The target was a TetR/AcrR family transcriptional regulator C-terminal domain-containing protein from an unclassified Shimia.

Target sequence: MTKDIGVMNAFMNGSRVLIGELMRSPDFASRVNKEFAFIDAPLAEFLTGAMACGQLKKSDPNVASDRLLALFKATIFVPLLTHETSVTAPENLQSVASESVDIFLRQFAVG

Starting design, an 88-residue minibinder: SGMKVIKSYYSLQLYSLVGSPEEQLKYILSFLDDRIERFKNSKKLSDEIKKLKEDAIKEFKKKKPDVKKVRSDIFKFYNSNTPELLSQ

The two are predicted to dock like this:
Amino acid sequence: MTKDIGVMNAFMNGSRVLIGELMRSPDFASRVNKEFAFIDAPLAEFLTGAMACGQLKKSDPNVASDRLLALFKATIFVPLLTHETSVTAPENLQSVASESVDIFLRQFAVG
Amino acid sequence: SGMKVIKSYYSLQLYSLVGSPEEQLKYILSFLDDRIERFKNSKKLSDEIKKLKEDAIKEFKKKKPDVKKVRSDIFKFYNSNTPELLSQ
């Protein structure tokens, strides 16, 4: 039924009924994990390369990737669970991305 | 600087979680245009990004575009060229 609809896309655009049906699905947790893994694995690989070339402080790249994605989860995903759809305005998404990287770089950038 | 590259890459990853396929492809095309300009002084990088754009346009014309494939190809480009991208 909604197997190929992304969980985040459903939360951004779906009705309360659709969201409720998704959350009751026995594979809901697996679908959420897959969507974040599709982002997290390439992000961790990129951060590993940035550490290897000296642009970032060397550390566990999976922790670094998780830290960066946690900022998105807190500012976008969690509010969407309570139907705060204003968080998905394009200017807010751009602001969240920029601020998340700025916070991340304060900890991880060399220099 | 290289830090702006990290910002643009993360922005692309966040937009991969939202929007309809058509909205994501429009963002991807705008993103690639911006990257071609950003790396215009590197023939190697700008040519590779132009190819990514050509491939994205071809995919967008399909009846059922595979947006995940387009994003994956961009991620692979970034991950294959990390030192060069971050040194700009």

Nothing was measured in a laboratory: every structure and outcome was a model's prediction.

## Round 1: Y15E+Y78V

The paired substitutions Y15E+Y78V left the binder about as likely to bind, by the model, so the starting design remained the baseline. In helix 1, the binder's Y15 had hydrogen-bonded to the backbone of target P90 and rested against L93, whereas glutamate only grazed target L93 and Q94. In helix 4, valine at position 78 preserved the contact with target F46. Neither tyrosine appeared essential, although the two were replaced only together.

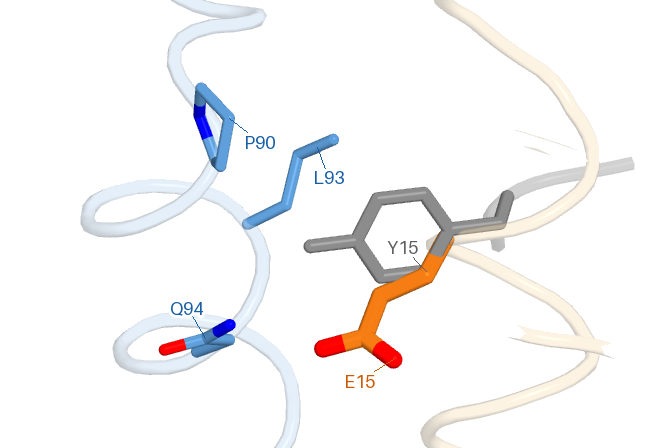
Y15E, with the old side chain in gray, the new one in orange, and target P90, L93 and Q94 in blue. Throughout, dashed lines are the polar contacts of just the one model drawn; the discussion ignores those that don't recur across predictions.

## Round 2: K7P

With K7P, the model judged binding far less likely, and the substitution was discarded. The lysine, in helix 1, had lain against target V101 and formed a salt bridge with target D102. The proline variant could not be placed reliably on the target. Losing the charge pair probably mattered, and proline, which lacks the backbone NH used in helical hydrogen bonds, may also have distorted the helix.

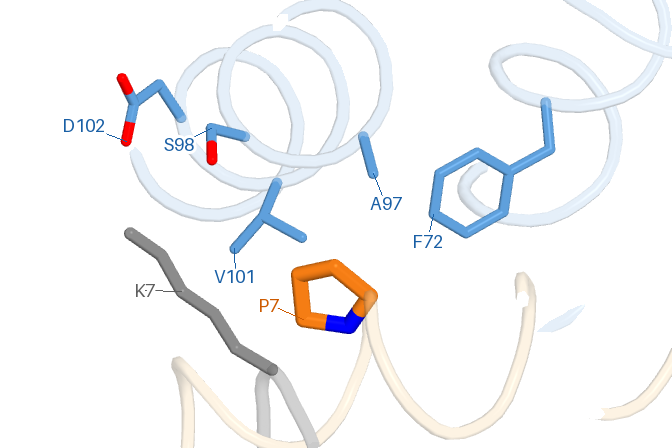
K7P, shown with target F72, A97, S98, V101 and D102.

## Round 3: L17P

L17P made the design far less likely to bind in the model and was not kept. At the end of helix 1, the leucine had fitted against a hydrophobic patch formed by target M8, I39 and F72. No dependable arrangement of the complex emerged with proline. Its compact ring presumably could not cover the patch as leucine had, and it may have strained the backbone as well.

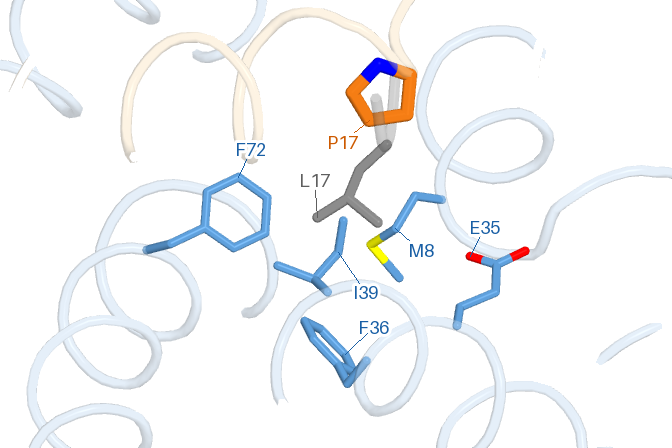
L17P laid onto the earlier design's pose, with target M8, E35, F36, I39 and F72.

## Round 4: K7E+S20A

The model rated K7E+S20A far less likely to bind than the baseline, which was retained. The variant's position on the target was uncertain, so only the old contacts offered clues. The binder's S20, in a loop, had merely brushed target N9, while its K7 had paired with target D102. Replacing that attraction with two negative charges was the more plausible cause, though the round did not separate the substitutions.

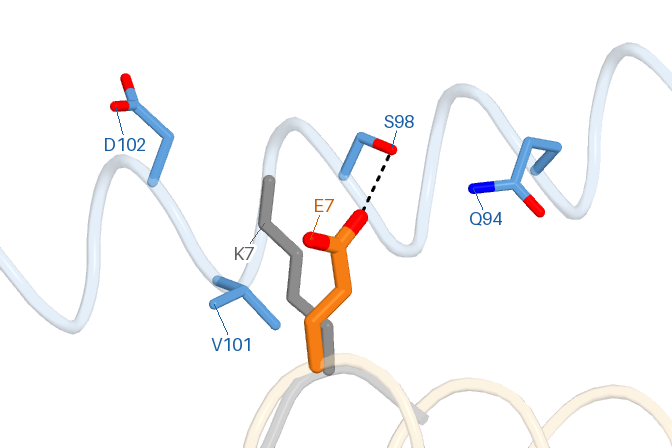
K7E, shown with target Q94, S98, V101 and D102.

## Round 5: M3T+I6V

After M3T+I6V, binding was less likely according to the model, and the pair was dropped. Both substitutions shortened side chains early in helix 1. Threonine at position 3 still met target L105 but no longer reached Q55, while valine at position 6 stayed against target F46. Neighboring binder residues gained contacts, but in helix 4 the binder's F75 lost target F38 and P42. The smaller side chains may have altered how the helices sat, although neither could be blamed individually.

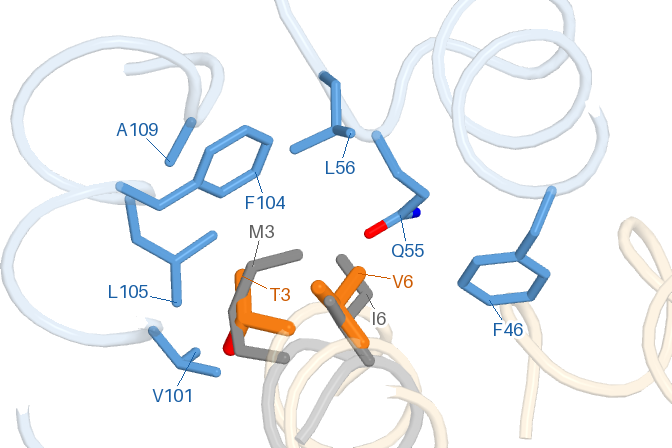
M3T+I6V, with target residues including F46, Q55, L56 and L105.

## Round 6: Y9A

The Y9A variant was far less likely to bind, by the model, and the baseline stood. The tyrosine had projected from helix 1 onto target F46, a ring also contacted by helix 4. With alanine, the model found no convincing bound arrangement. A methyl group offers little of an aromatic ring's surface, so the substitution probably left a gap where the two helices gathered around that target residue.

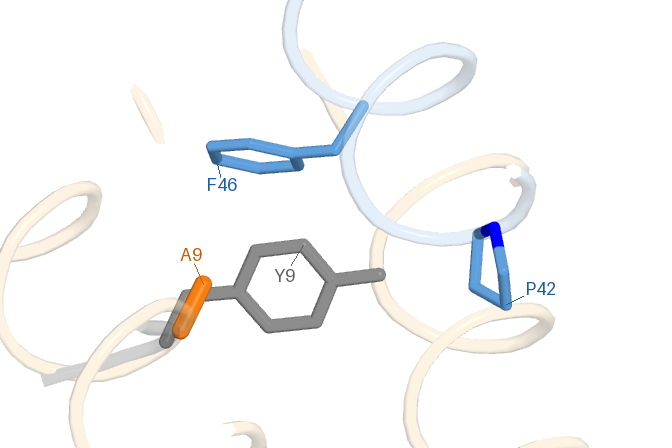
Y9A, shown with target P42 and F46.

## Round 7: V18F+F75Y

V18F+F75Y made the design more likely to bind in the model, and both substitutions entered the baseline. In the loop after helix 1, valine at position 18 had reached only target M12. Phenylalanine kept that contact and extended to target F72, I76, L80, T88 and L93, a largely hydrophobic pocket suited to a broad ring. In helix 4, tyrosine at position 75 lay against target F38 and P42, as phenylalanine had. The contacts pointed to pocket filling as the explanation, but neither substitution was tested alone.

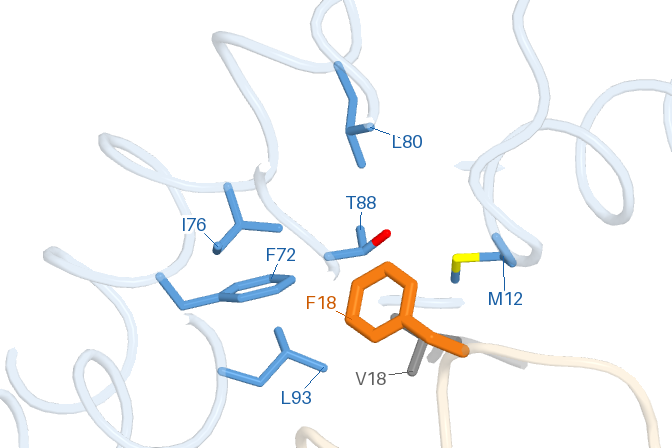
V18F, shown with target M12, F72, I76, L80, T88 and L93.

## Round 8: K7I

Binding became far less likely with K7I, by the model's estimate, so lysine stayed. Isoleucine preserved the packing against target S98 and V101, but it could form neither the baseline's hydrogen bond to target S98 nor its salt bridge to D102. The binder's F18 also lost touch with target I76. Isoleucine is compatible with a helix and brings no repelling charge, so this result suggested that lysine's charged tip was itself important.

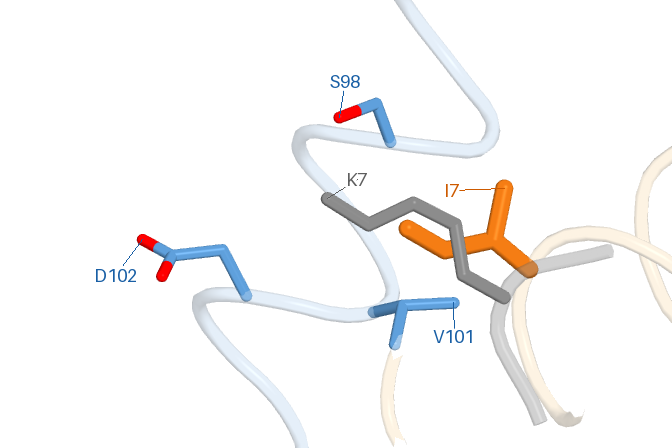
K7I, shown with target S98, V101 and D102.

## Round 9: S20T

S20T made no appreciable difference to the modelled likelihood of binding and was not adopted. Neither serine nor threonine at this loop position held a persistent contact with the target, so the extra methyl group apparently had nothing to improve or obstruct.

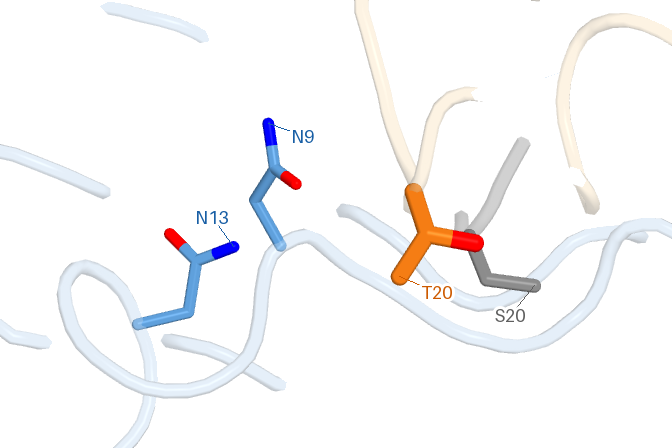
S20T, shown with target N9 and N13.

## Round 10: M3Q+Q13A

The model found M3Q+Q13A less likely to bind, and the baseline was unchanged. Glutamine at position 3 retained target L105 but gave up Q55. Farther along helix 1, the binder's Q13 had leaned on target I39 and L43, whereas alanine scarcely reached I39. The binder's Y9 gained contacts, while its Y15, F18 and L86 each lost ground. Reduced packing at either substituted position could have explained the decline.

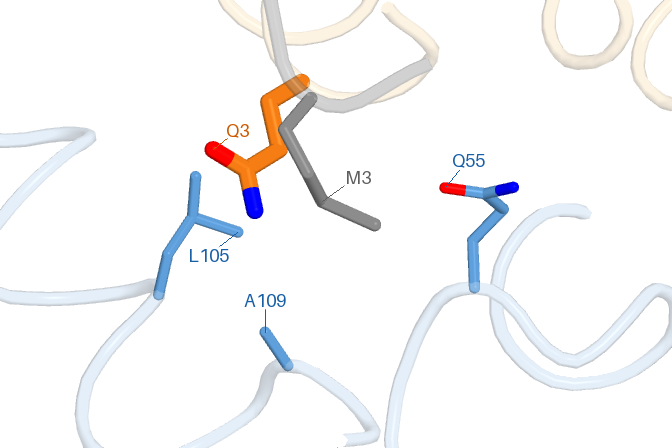
M3Q from the pair M3Q+Q13A, with target Q55, L105 and A109.

## Round 11: M3Q

On its own, M3Q left predicted binding about as likely as before, and methionine was retained. Glutamine again kept target L105 and lost Q55, this time without evident cost. That comparison implicated Q13A in the previous round, at least in combination with M3Q. Although glutamine is polar, its methylene groups at position 13 probably supplied useful cover for target I39 and L43.

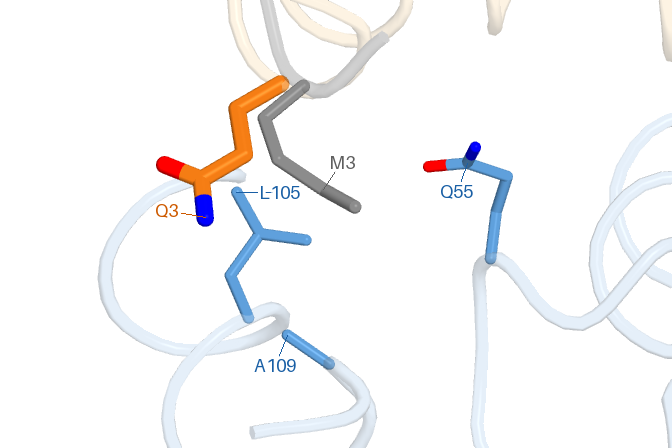
M3Q, shown with target Q55, L105 and A109.

## Round 12: S11T

With S11T, the design was neither clearly more nor less likely to bind, by the model, and serine stayed. This helix 1 residue had only skimmed target A97. Threonine came close to target Q94 too, but both contacts were marginal, consistent with a position at the rim of the interface.

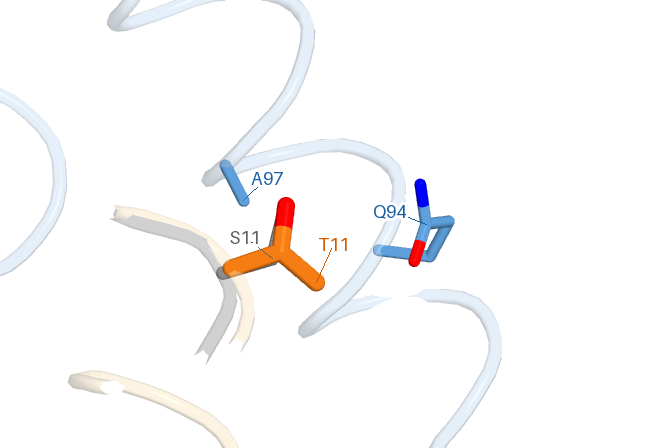
S11T, shown with target Q94 and A97.

## Round 13: L17E

L17E left the binder far less likely to bind in the model and was rejected. In the baseline, this leucine sat against target I39 and F72, while the glutamate variant had no trustworthy placement. Burying a carboxylate against nonpolar side chains strips away its water without supplying a polar partner. Together with L17P, the result suggested a need for a substantial hydrophobic side chain here.

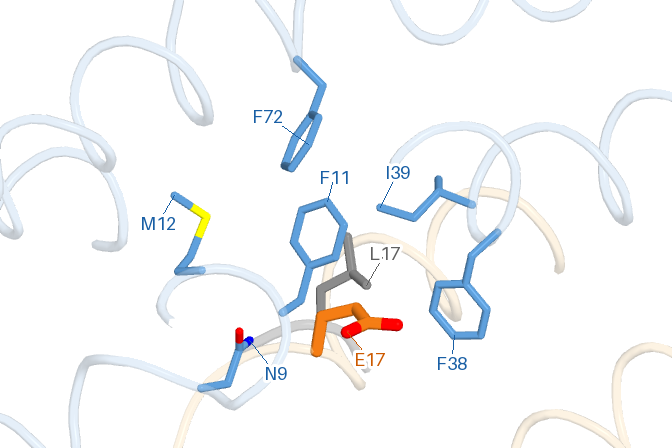
L17E, with target residues including M12, F38, I39 and F72.

## Round 14: T82D

By the model, T82D made binding far less likely, so it was not carried forward. The threonine in helix 4 had nestled against target F46 and G49, and with aspartate the model could not settle on how the proteins met. Glycine lets a neighbor approach the target's backbone closely, and a charge was probably hard to accommodate in so snug a spot. Repulsion from nearby target E45 may have contributed.

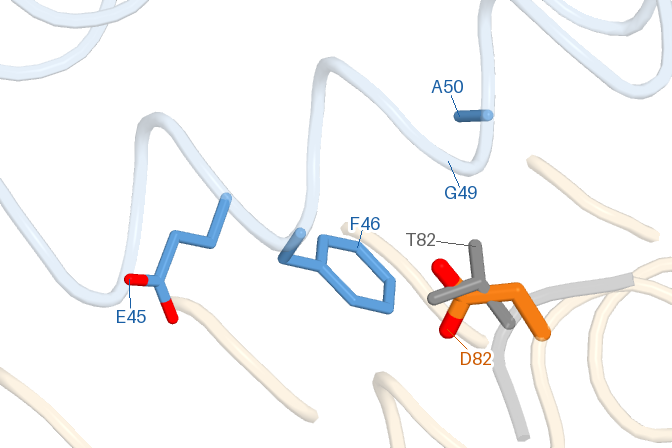
T82D, shown with target E45, F46, G49 and A50.

## Round 15: M3Q+S72T

M3Q+S72T came out about level with the baseline in modelled likelihood of binding, and neither substitution was kept. Glutamine at position 3 once more contacted target L105 without Q55. At position 72 in helix 4, serine and threonine each made only glancing contact with target F38, which fitted the lack of effect.

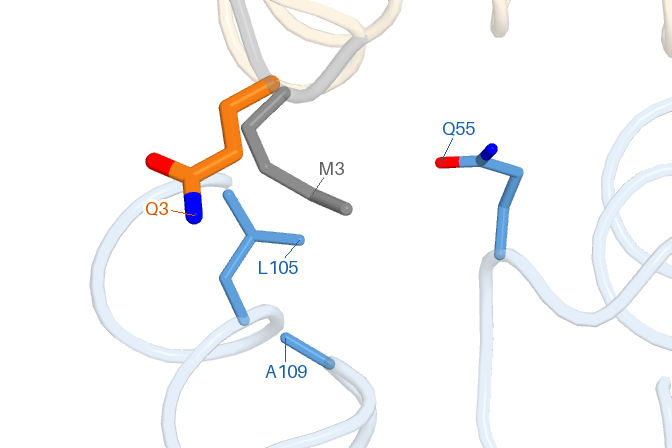
M3Q from the pair M3Q+S72T, with target Q55, L105 and A109.

## Round 16: Y10L

The model judged Y10L more likely to bind, and this variant became the baseline. From the middle of helix 1, tyrosine had contacted target L43, L68, L69, A97, S100 and V101 and hydrogen-bonded to the backbone of L68. With leucine, the binder shifted, and position 10 lay among target F46, L47, L68, V101 and F104.

The binder's M3, I6 and L14 gained contacts with target A109, Q55 and L68, respectively. In exchange, its Y15 lost the hydrogen bond to target P90, and its F18 and L86 parted from target T88 and F46. The smaller, wholly nonpolar side chain apparently let the helix seat well enough to outweigh the lost hydrogen bonds.

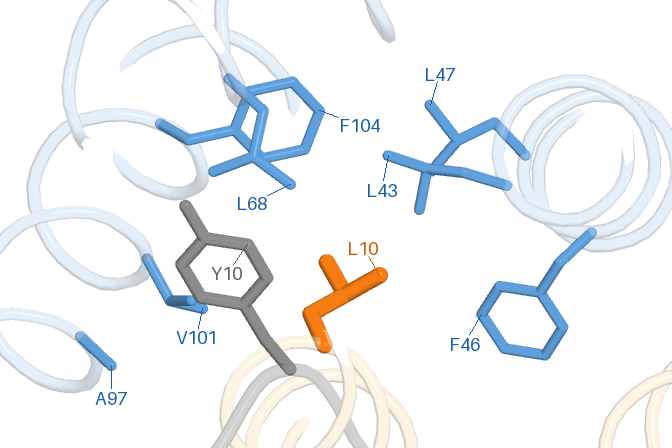
Y10L, shown with target L43, F46, L47, L68, A97, V101 and F104.

## Round 17: T82S

Binding was about equally likely with T82S, according to the model, and threonine was retained. Serine traded the packing against target F46 and G49 for faint contact with F46 and C53. The backbone of the binder's L86 gained a hydrogen bond to target Q55, while its N79 lost one to the backbone of target P42. Tolerance of serine suggested that T82D had suffered from aspartate's charge or shape more than from losing threonine's methyl group.

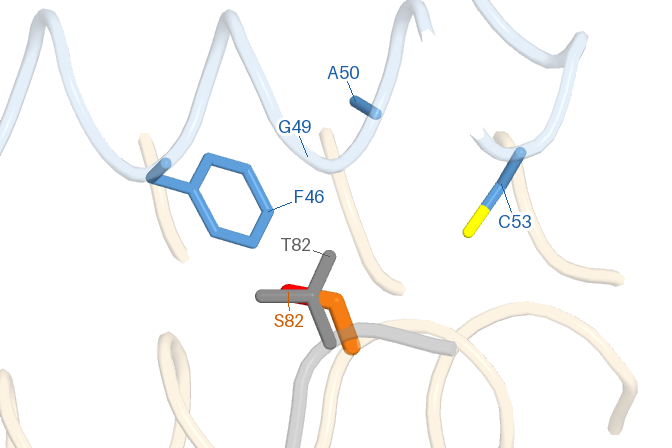
T82S, shown with target F46, G49, A50 and C53.

## The resulting design

The best design came from round 16 and carried Y10L+V18F+F75Y. By the model, it was far more likely to bind than the starting design, and its interface was predicted with confidence.

Its sequence: SGMKVIKSYLSLQLYSLFGSPEEQLKYILSFLDDRIERFKNSKKLSDEIKKLKEDAIKEFKKKKPDVKKVRSDIYKFYNSNTPELLSQ

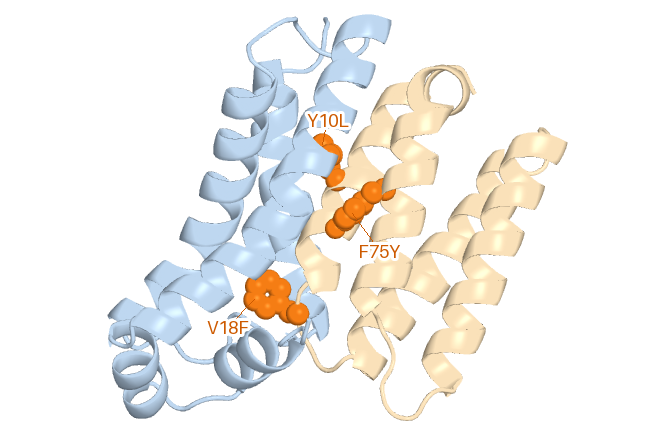
The whole final complex, with the target in pale blue, the binder in pale orange, and side chains that differ from the start as orange spheres.

## What the predictions favored

The predictions favored a largely hydrophobic face on binder helix 1, anchored by lysine at position 7 opposite target S98 and D102. Leucine suited position 10 better than tyrosine, against target F46, L47, L68, V101 and F104. Position 9 favored tyrosine's ring against target F46, position 17 favored leucine near target I39, and position 13 probably needed more length than alanine offered.

In the following loop, phenylalanine at position 18 filled the pocket around target M12, F72, I76 and L93, though its predicted benefit was seen only alongside F75Y. Helix 4 completed the interface, with an aromatic ring at position 75 against target F38 and P42, hydrogen bonds from the untested N79, and a small, neutral side chain at position 82.

Binder positions 3, 11, 15, 20, 72 and 78 tolerated certain substitutions without predicted gain. The changes to avoid, by the model, were replacing the lysine at position 7, trimming position 9 to alanine, shortening positions 3 and 6 together, putting proline into the contact face of helix 1, and placing an acidic side chain at position 17 or 82.